# Mutating an antibody Fv against a GYD domain protein

Our starting design was an antibody Fv set against a largely helical surface of a GYD domain-containing protein from Actinomycetes. Every structure and outcome here was predicted, and none was measured.

Target: MPAEVHAVGVIRMAVVHAALGGEQKEDSDRSDYRDVGERRTPMPKYLFRVKLTVDGLKGLLKEGAAARREVVERMVQSLDGRLESIYWAFGEDDVYVTVEMPDNTSAAAMGLVTSAAGGVRTSTVVLLTPEEIDEAVRRQVEYRAPGA

Starting design: VH: EVKLHQSGAELVNPGASVKISCKAPGYAYIFDLMEWVKQRPGHGLEWIGEIIPAIGKTNYNEKFKDKATFTADTSSNTAYMQLSSLTSDDSAVYYCAKDVFKYWGQGTTVTVSS VL: DIELTQSPSSMYASLGERVTITCKASQDIKDRLNWFQQKPGKSPKTLIYHASLLLDGVPSRFSGSGSGQDYSLIISSLEFEDMGIYYCLQTYNRRHTFGGGTKLELK

Modelled complex:
């Protein structure tokens, strides 16, 4: 039984997510590819927080987690990304997926496609490395607090 | 069960192009990966490539990158493969498949006359 | 490319017989293997996915086993409708590759 399509919700989340930045574009043929003068370009990292619908839970019970991991990994690979981790949880969300994706658009595409296919609802968090945070700390910013 | 319906058999001249369609059973099914496979008589099966119809992302087997072009029309739940510059080596049955090859189309026979 | 070697290439078997078909991958494919059947002039019909999971509507006499590089398709008690060609397919990476097939004929 196909799940409800959430394409509109995913698009709204993707727009907000894209505003946070990250490397926007890498060549779409990154599977065994070499970039200009660089062997590997660091890929932005994302956390997908996933809630399973009733249909998604039924699918998991039928197929098991190992088969679901294969499906997720294939989708991420088709978007030139790499699946880093996937865990099922007993908390507010049902599944946590970390991935490296070429850019915000690829991450948004994963959320869009998985939600539209049904069985899940996702939200996406851009993850920053310690190195990226150190770069942010080094930037000079002038700010005047409201009312000051 | 997912039923994929492909367009009918094609008899075409060398050097021409042909466009094969694969209709998915519903809106949700067209968003996920669609795979394309070639089977020649007496030869094995070969993966041609894939498309994510919702966003148009394509990945091609290097052998077929200059032969096949994938498109999709999500409003009609249909994916397409165009084969160009046809030769006798392109005579084959072509399949679409979905959900990591769990479901297959019925096949489209392409015959390149000579 | 990941090479899949099926054995045997063809075989004869009697109704009710237990049939085993093997598929060996050139590297560990982590259970990312499908089995499908193709009858003459017909499209492929998937039987097993993820090495051991039976697709809905496939008779329970079919099963899949194996891990790593070595996988098997088992028909516990052969029926007349099981005649055809059986293929393995690796789903480990997007450069998908297929076994050469095993033709199963009634003795």
């Amino acid at each position: 039984m196909p799940a409800e399509v959430h394409a509109v919700g995913v698009i709204r989340m993707a727009v907000v997510h894209a505003a946070l930045g990250g490397e926007q574009k890498e060549d779409s043929d990154r599977s065994d590819y070499r970039d200009v003068g660089e062997r590997r370009t660091p890929m932005p990292k994302y956390l997908f927080r996933v809630k399973l619908t009733v249909d998604g839970l039924k699918g998991l019970l039928k197929e098991g987690a190992a088969a679901r991991r294969e499906v997720v990994e294939r989708m991420v690979q088709s978007l030139d990304g790499r699946l880093e981790s996937i865990y099922w949880a007993f908390g507010e969300d049902d599944v946590y997926v970390t991935v490296e994706m070429p850019d915000n658009t690829s991450a948004a595409a994963m959320g869009l496609v998985t939600s539209a296919a049904g069985g899940v609802r996702t939200s996406t968090v851009v993850l920053l490395t310690p190195e990226e945070i150190d770069e942010a700390v080094r930037r000079q910013v002038e700010y005047r607090a409201p009312g000051a | 069960e997912v039923k994929l319906h492909q367009s009918g058999a094609e008899l075409v001249n060398p050097g021409a192009s042909v466009k094969i369609s694969c209709k998915a059973p519903g809106y949700a099914y067209i968003f996920d990966l669609m795979e394309w496979v070639k089977q020649r008589p007496g030869h094995g099966l070969e993966w041609i490539g894939e498309i994510i119809p919702a966003i148009g992302k394509t990945n091609y087997n290097e052998k077929f990158k200059d032969k096949a072009t994938f498109t999709a029309d999500t409003s009609s739940n249909t994916a397409y493969m165009q084969l160009s510059s046809l030769t006798s080596d392109d005579s084959a049955v072509y399949y679409c498949a979905k959900d990591v090859f769990k479901y297959w189309g019925q096949g489209t026979t392409v015959t390149v006359s000579s | 490319d990941i090479e899949l070697t099926q054995s045997p290439s063809s075989m004869y078997a009697s109704l009710g017989e237990r049939v085993t078909i093997t598929c060996k991958a050139s590297q560990d494919i982590k259970d990312r293997l499908n089995w499908f059947q193709q009858k003459p002039g017909k499209s492929p019909k998937t039987l097993i996915y993820h090495a051991s999971l039976l697709l809905d509507g496939v008779p329970s006499r079919f099963s899949g086993s194996g891990s790593g590089q070595d996988y098997s398709l088992i028909i516990s008690s052969l029926e007349f409708e099981d005649m055809g060609i059986y293929y393995c397919l690796q789903t480990y990476n997007r450069r998908h590759t297929f076994g050469g097939g095993t033709k199963l004929e009634l003795k």

Binder residues carry VH or VL, and all others belong to the target. Numbering runs sequentially along each chain.

The two chains met around target R74, which formed salt bridges with VH E35 and VH E50 and lay against VH L33 and VL H96. CDR-H2 covered the hydrophobic L79, A109 and V113, while VL reached from K62 to D80.

## Trial 1: VL Y92W and VL H96L

We began in CDR-L3, where VL Y92 grazed Q77 and VL H96 both hydrogen-bonded to R74 and packed against it. The variant was a better predicted binder and became the best design so far.

The pose shifted. VL W92 made a backbone hydrogen bond to Q77, and VL L96 kept only the packing on R74. VH I52 gained contact with M75, VH I55 with V113 and VH V100 with E70, while VL Y49 left E63. Better nonpolar packing may explain the gain, though neither mutation can be credited alone.

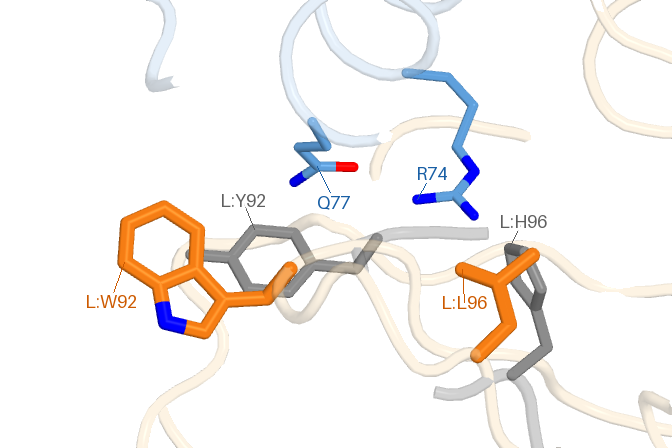
VL H96L and VL Y92W beside R74 and Q77, with old side chains gray, new ones orange and target residues blue. Throughout, dashed lines are the polar contacts of just the one model drawn; the discussion ignores those that don't recur across predictions.

## Trial 2: VL T91L and VL L96W

In the same loop, VL T91 now made a backbone hydrogen bond to Q77, and VL L96 rested on R74. Replacing both was predicted to weaken binding greatly, and no reliable pose emerged. Two larger side chains may have overfilled the space around R74.

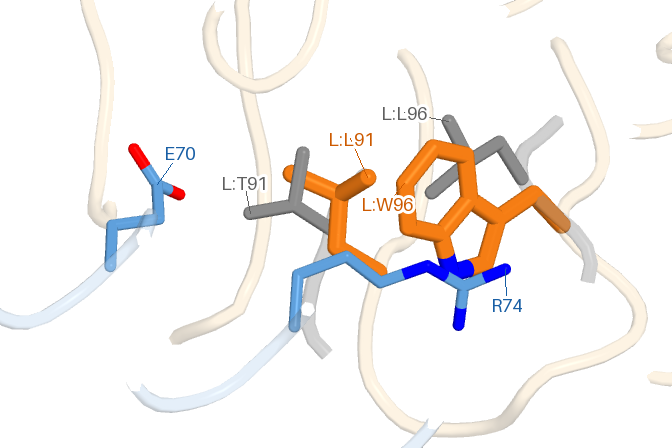
VL T91L and VL L96W with target E70 and R74.

## Trial 3: VH F31V and VL T91S

These mutations shrank VH F31, which lay against A116 from CDR-H1, and VL T91, whose backbone bonded to Q77. The result was a poorer predicted binder.

VH V31 only brushed V71, while VL S91 kept the backbone bond. As the pose moved, VH lost contacts with M75 and S78. Either the missing ring or the missing methyl group could have loosened the fit.

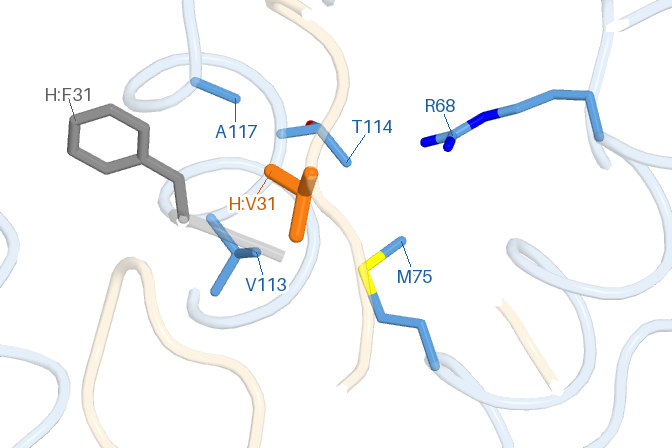
VH F31V near target R68, M75, V113, T114 and A117, with the old binder laid onto the new pose.

## Trial 4: VH A54G and VH K57I

In CDR-H2, VH A54 packed against V113, and VH K57 lay on L79 while hydrogen-bonding to the S78 backbone. This pair was predicted to weaken binding.

VH G54 merely grazed A117, and VH I57 kept the L79 contact but could not make the side-chain hydrogen bond. Either loss may have mattered, and new salt bridges to R68 and E63 in the shifted pose apparently did not compensate.

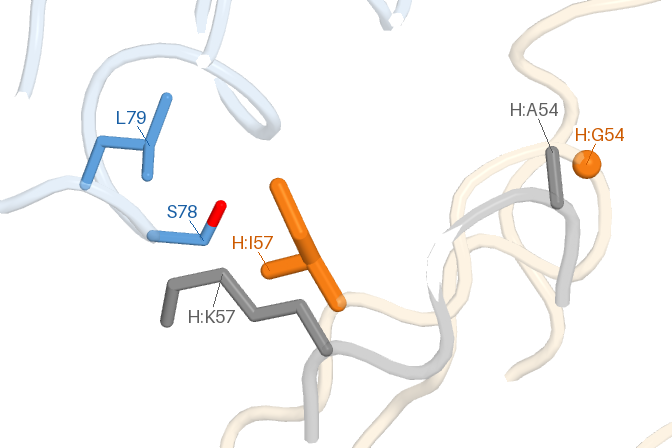
VH K57I and VH A54G with target S78 and L79.

## Trial 5: VH K57R and VL Y49R

Arginine replaced both VH K57, beside S78 and L79, and the framework residue VL Y49, which covered A66, A67 and E70. Predicted binding was about the same, so we kept the trial 1 design.

VH R57 preserved lysine's contacts and added a salt bridge to D80. VL R49 formed one to E70 but gave up packing on both alanines. Exposed salt bridges often yield little, because water already satisfies the charges.

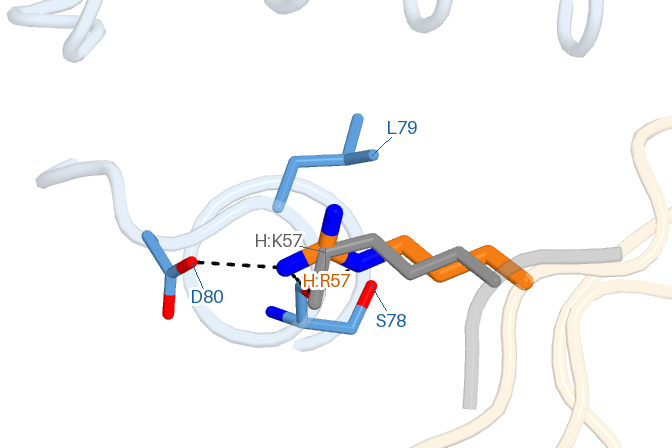
VH K57R with target S78, L79 and D80.

## Trial 6: VH E50K and VL L96D

Both positions faced R74, VH E50 through a salt bridge and VL L96 through packing. The variant was a far poorer predicted binder, with no dependable pose. Lysine probably repelled the arginine, and aspartate may have put a charge in a sheltered spot, but their effects cannot be separated.

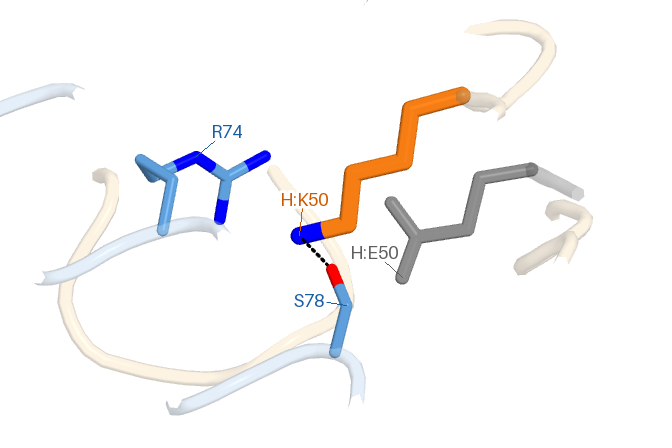
VH E50K with target R74 and S78.

## Trial 7: VH I55L and VH K102F

VH I55 rested on V113, and VH K102, in CDR-H3, on A67. Changing them left predicted binding essentially unchanged.

VH L55 still met V113, and the ring of VH F102 spread over A66, A67 and E70. The pose shifted, however, and contacts with A116, S78 and R74 were lost elsewhere, perhaps offsetting the extra packing.

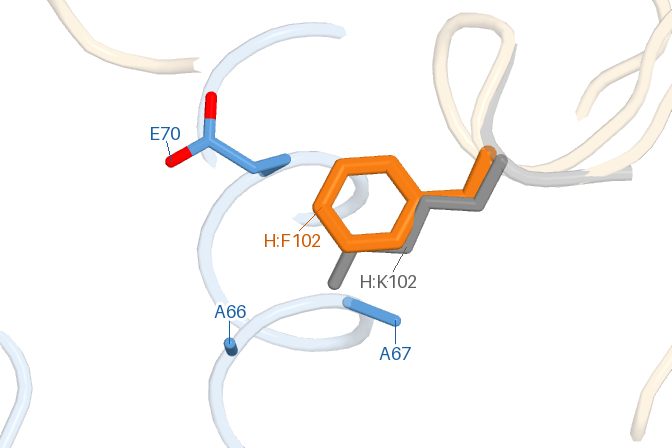
VH K102F with target A66, A67 and E70.

## Trial 8: VH L33E and VH V100I

VH L33 packed against R74 and S78, while VH V100 sat among E70, V71 and R74. These mutations were predicted to weaken binding sharply, leaving no trustworthy pose.

Glutamate near an arginine sounds attractive, but R74 already had two acidic partners. A third may have crowded like charges together, or isoleucine may have been too large for valine's place.

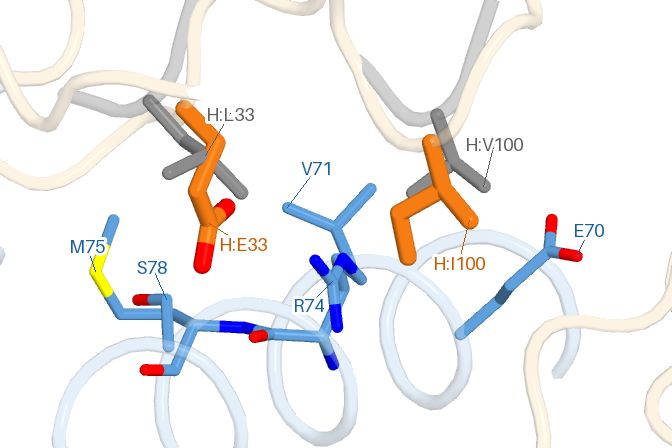
VH V100I and VH L33E with target E70, V71, R74, M75 and S78.

## Trial 9: VH F31V and VL N93G

We again removed the VH F31 ring from A116, this time also changing VL N93, which lightly touched R74 and Q77. The variant was neither a better nor a poorer predicted binder.

VH V31 had no lasting contact, and VL G93 made a backbone hydrogen bond to R74. Unless glycine masked a loss, the ring was dispensable, which casts suspicion on VL T91S in trial 3.

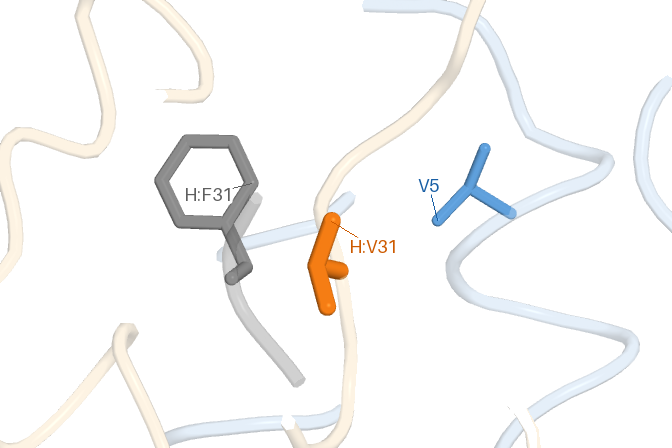
VH F31V with target V5.

## Trial 10: VH V100H and VL W92Y

Histidine replaced VH V100 against E70, V71 and R74, and VL W92, backbone-bonded to Q77, returned to tyrosine. This gave a much poorer predicted binder that found no convincing pose.

The starting design had docked with that tyrosine, so histidine is the likelier cause. As trial 8 also suggested, there may be little room beyond valine.

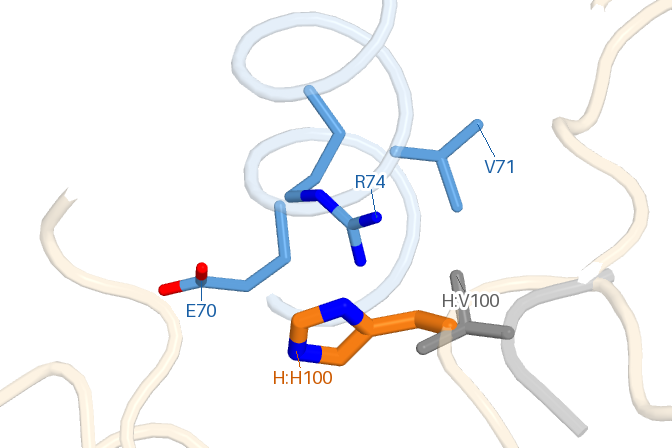
VH V100H with target E70, V71 and R74.

## Trial 11: VH G26E and VH Y27M

At the start of CDR-H1, VH G26 had no regular contact, and VH Y27 brushed A3, E4 and H6. The mutations made no appreciable difference to predicted binding. Neither new residue engaged the target, so this stretch probably lay outside the main interface.

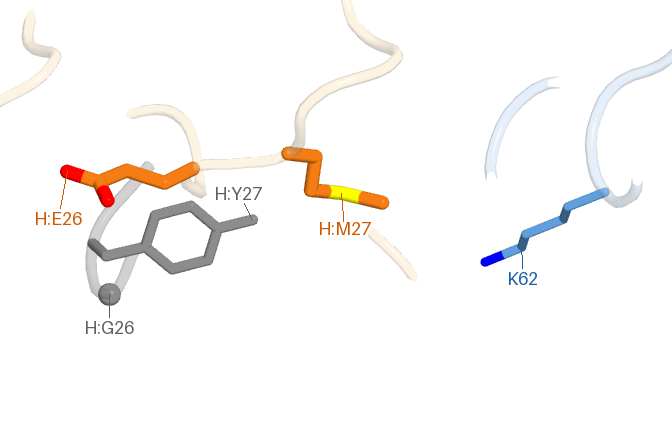
VH Y27M and VH G26E with target K62.

## Trial 12: VH Y29P and VL L96M

VH Y29 had no consistent target contact, whereas VL L96 lay against R74. Predicted binding held roughly level.

VH P29 stayed clear of the target, and VL M96 took over the packing, as a flexible chain of similar size plausibly could. The salt bridge from VH E35 to R74 disappeared, so that bridge did not seem essential.

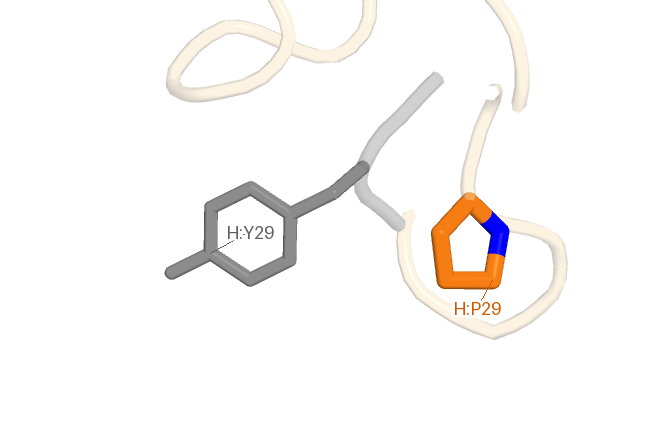
VH Y29P, with no target residue close enough to draw.

## Trial 13: VH Y27S and VL L96Q

Serine replaced VH Y27, which skimmed the target's N-terminus, and glutamine replaced VL L96 against R74. The variant was a comparable predicted binder, so the trial 1 design remained the best so far.

VH S27 made no stable contact, while VL Q96 both packed against R74 and hydrogen-bonded to it. A neutral polar side chain apparently fitted here too.

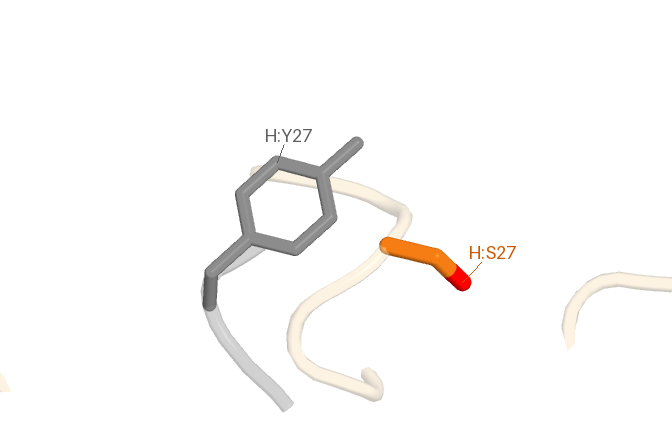
VH Y27S, with no target residue within drawing range.

## Trial 14: VH I30D and VL N93S

VH I30, in CDR-H1, made no persistent contact, and VL N93 only skirted R74 and Q77. Together, these mutations were predicted to strengthen binding, and we carried both forward.

VH D30 grazed A117, VL S93 kept the same faint contacts, and VH F31 left A116 as the pose shifted. The contacts do not explain the improvement.

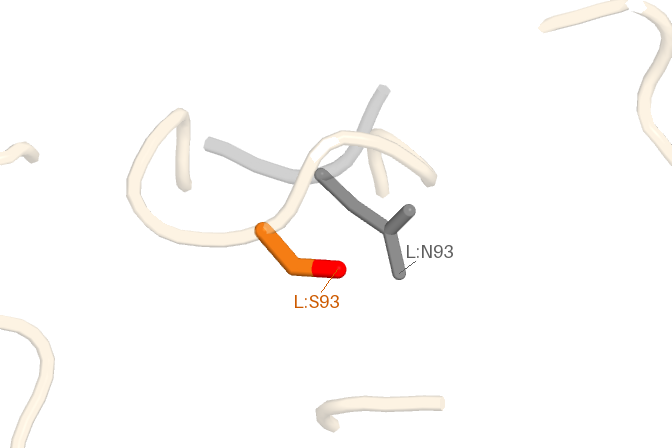
VL N93S, with no target residue near enough to show.

## Trial 15: VH N59M and VL L96Y

In the new best design so far, VH N59 hydrogen-bonded to the S78 backbone from CDR-H2, and VL L96 still packed against R74. Mutating both produced a far poorer predicted binder.

VH M59 touched S78 without the bond. VL Y96 added a hydrogen bond to R74, but the pose moved, and VH D32 and VH I52 lost M75. Like tryptophan in trial 2, tyrosine may have been too bulky, although methionine could share the blame.

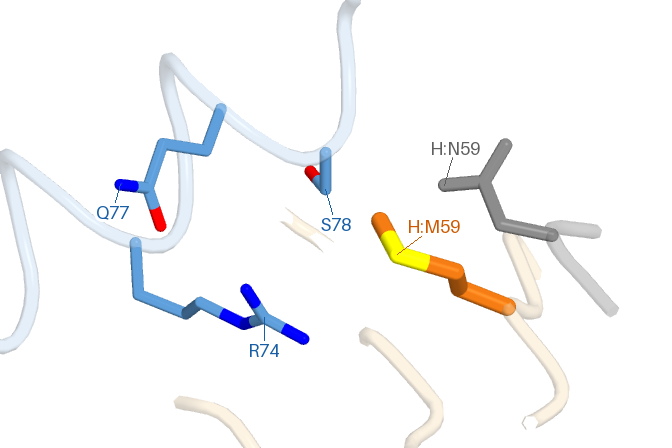
VH N59M with target R74, Q77 and S78.

## Trial 16: VH A54M and VH K57N

VH A54 now only brushed V113, while VH K57 contacted S78 and L79 and formed a salt bridge with D80. The pair left predicted binding much as it was, and we did not keep it.

VH M54 packed against V113. VH N57 lost the salt bridge but retained L79 and hydrogen-bonded to both the backbone and side chain of S78. Alongside trials 4 and 5, this suggests that hydrogen bonding mattered more here than charge.

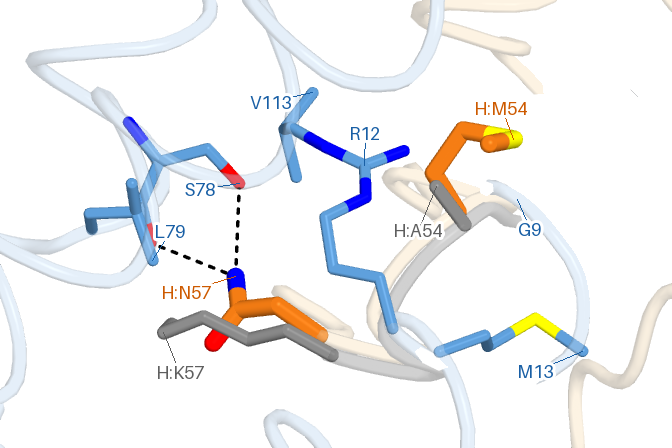
VH K57N and VH A54M with target G9, R12, M13, S78, L79 and V113.

## Trial 17: VL T91S and VL L96M

We returned to VL T91, backbone-bonded to Q77, and VL L96, against R74. These mutations were predicted to weaken binding.

The backbone bond of VL S91 switched to R74, VL M96 kept its packing, and CDR-H2 lost contacts with S78 and L79. Since methionine was tolerated in trial 12 and serine also featured in trial 3, serine is the stronger suspect. Threonine's branched side chain may help hold the loop's shape.

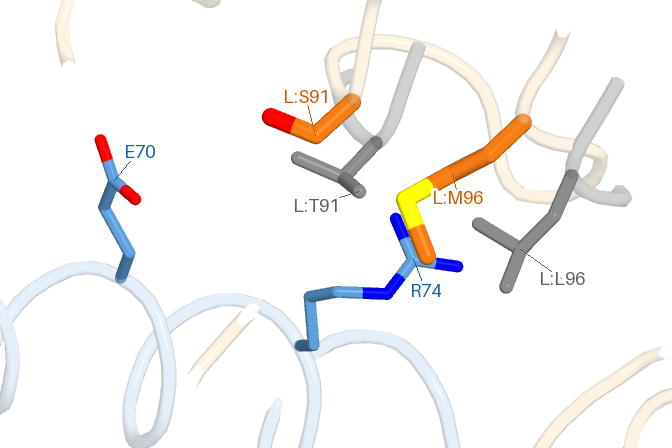
VL T91S and VL L96M with target E70 and R74.

## The resulting design

The best design overall came from trial 14 and carried VH I30D, VL Y92W, VL H96L and VL N93S. It was a better predicted binder than the start, with moderate confidence in its modelled interface.

Final design: VH: EVKLHQSGAELVNPGASVKISCKAPGYAYDFDLMEWVKQRPGHGLEWIGEIIPAIGKTNYNEKFKDKATFTADTSSNTAYMQLSSLTSDDSAVYYCAKDVFKYWGQGTTVTVSS VL: DIELTQSPSSMYASLGERVTITCKASQDIKDRLNWFQQKPGKSPKTLIYHASLLLDGVPSRFSGSGSGQDYSLIISSLEFEDMGIYYCLQTWSRRLTFGGGTKLELK

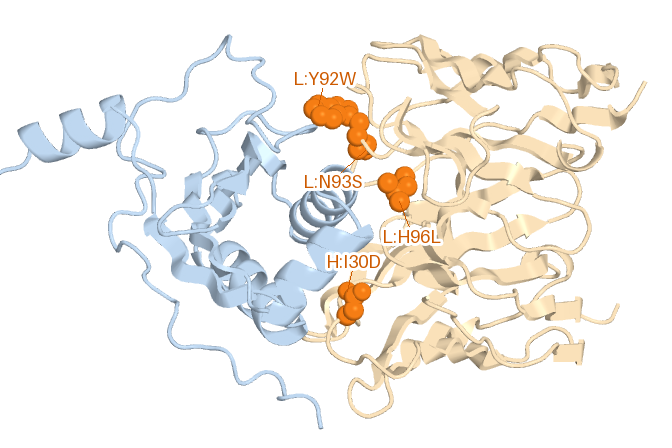
The final complex, with the target pale blue, the binder pale orange and side chains that differ from the start as orange spheres.

## What this target wants

The predictions favored a snug fit around R74: acidic partners at VH E50 and, less critically, VH E35, with compact nonpolar packing from VH L33, VH V100 and VL L96. Methionine or glutamine also served at VL position 96.

Around that centre, they favored aliphatic VH I52 and VH I55 against the patch of M75, L79 and V113, and hydrogen-bond donors at VH positions 57 and 59 for S78. In CDR-L3, the preferred design had VL T91 and VL W92 bonding through their backbones to Q77. VL R32 and VL R94 supplied positive partners for E73 and D80.

Because mutations came in pairs, the warnings are inferences. The predictions argued against a large aromatic at VL position 96, enlarging VH V100, replacing VL T91, and reversing or adding charges beside R74.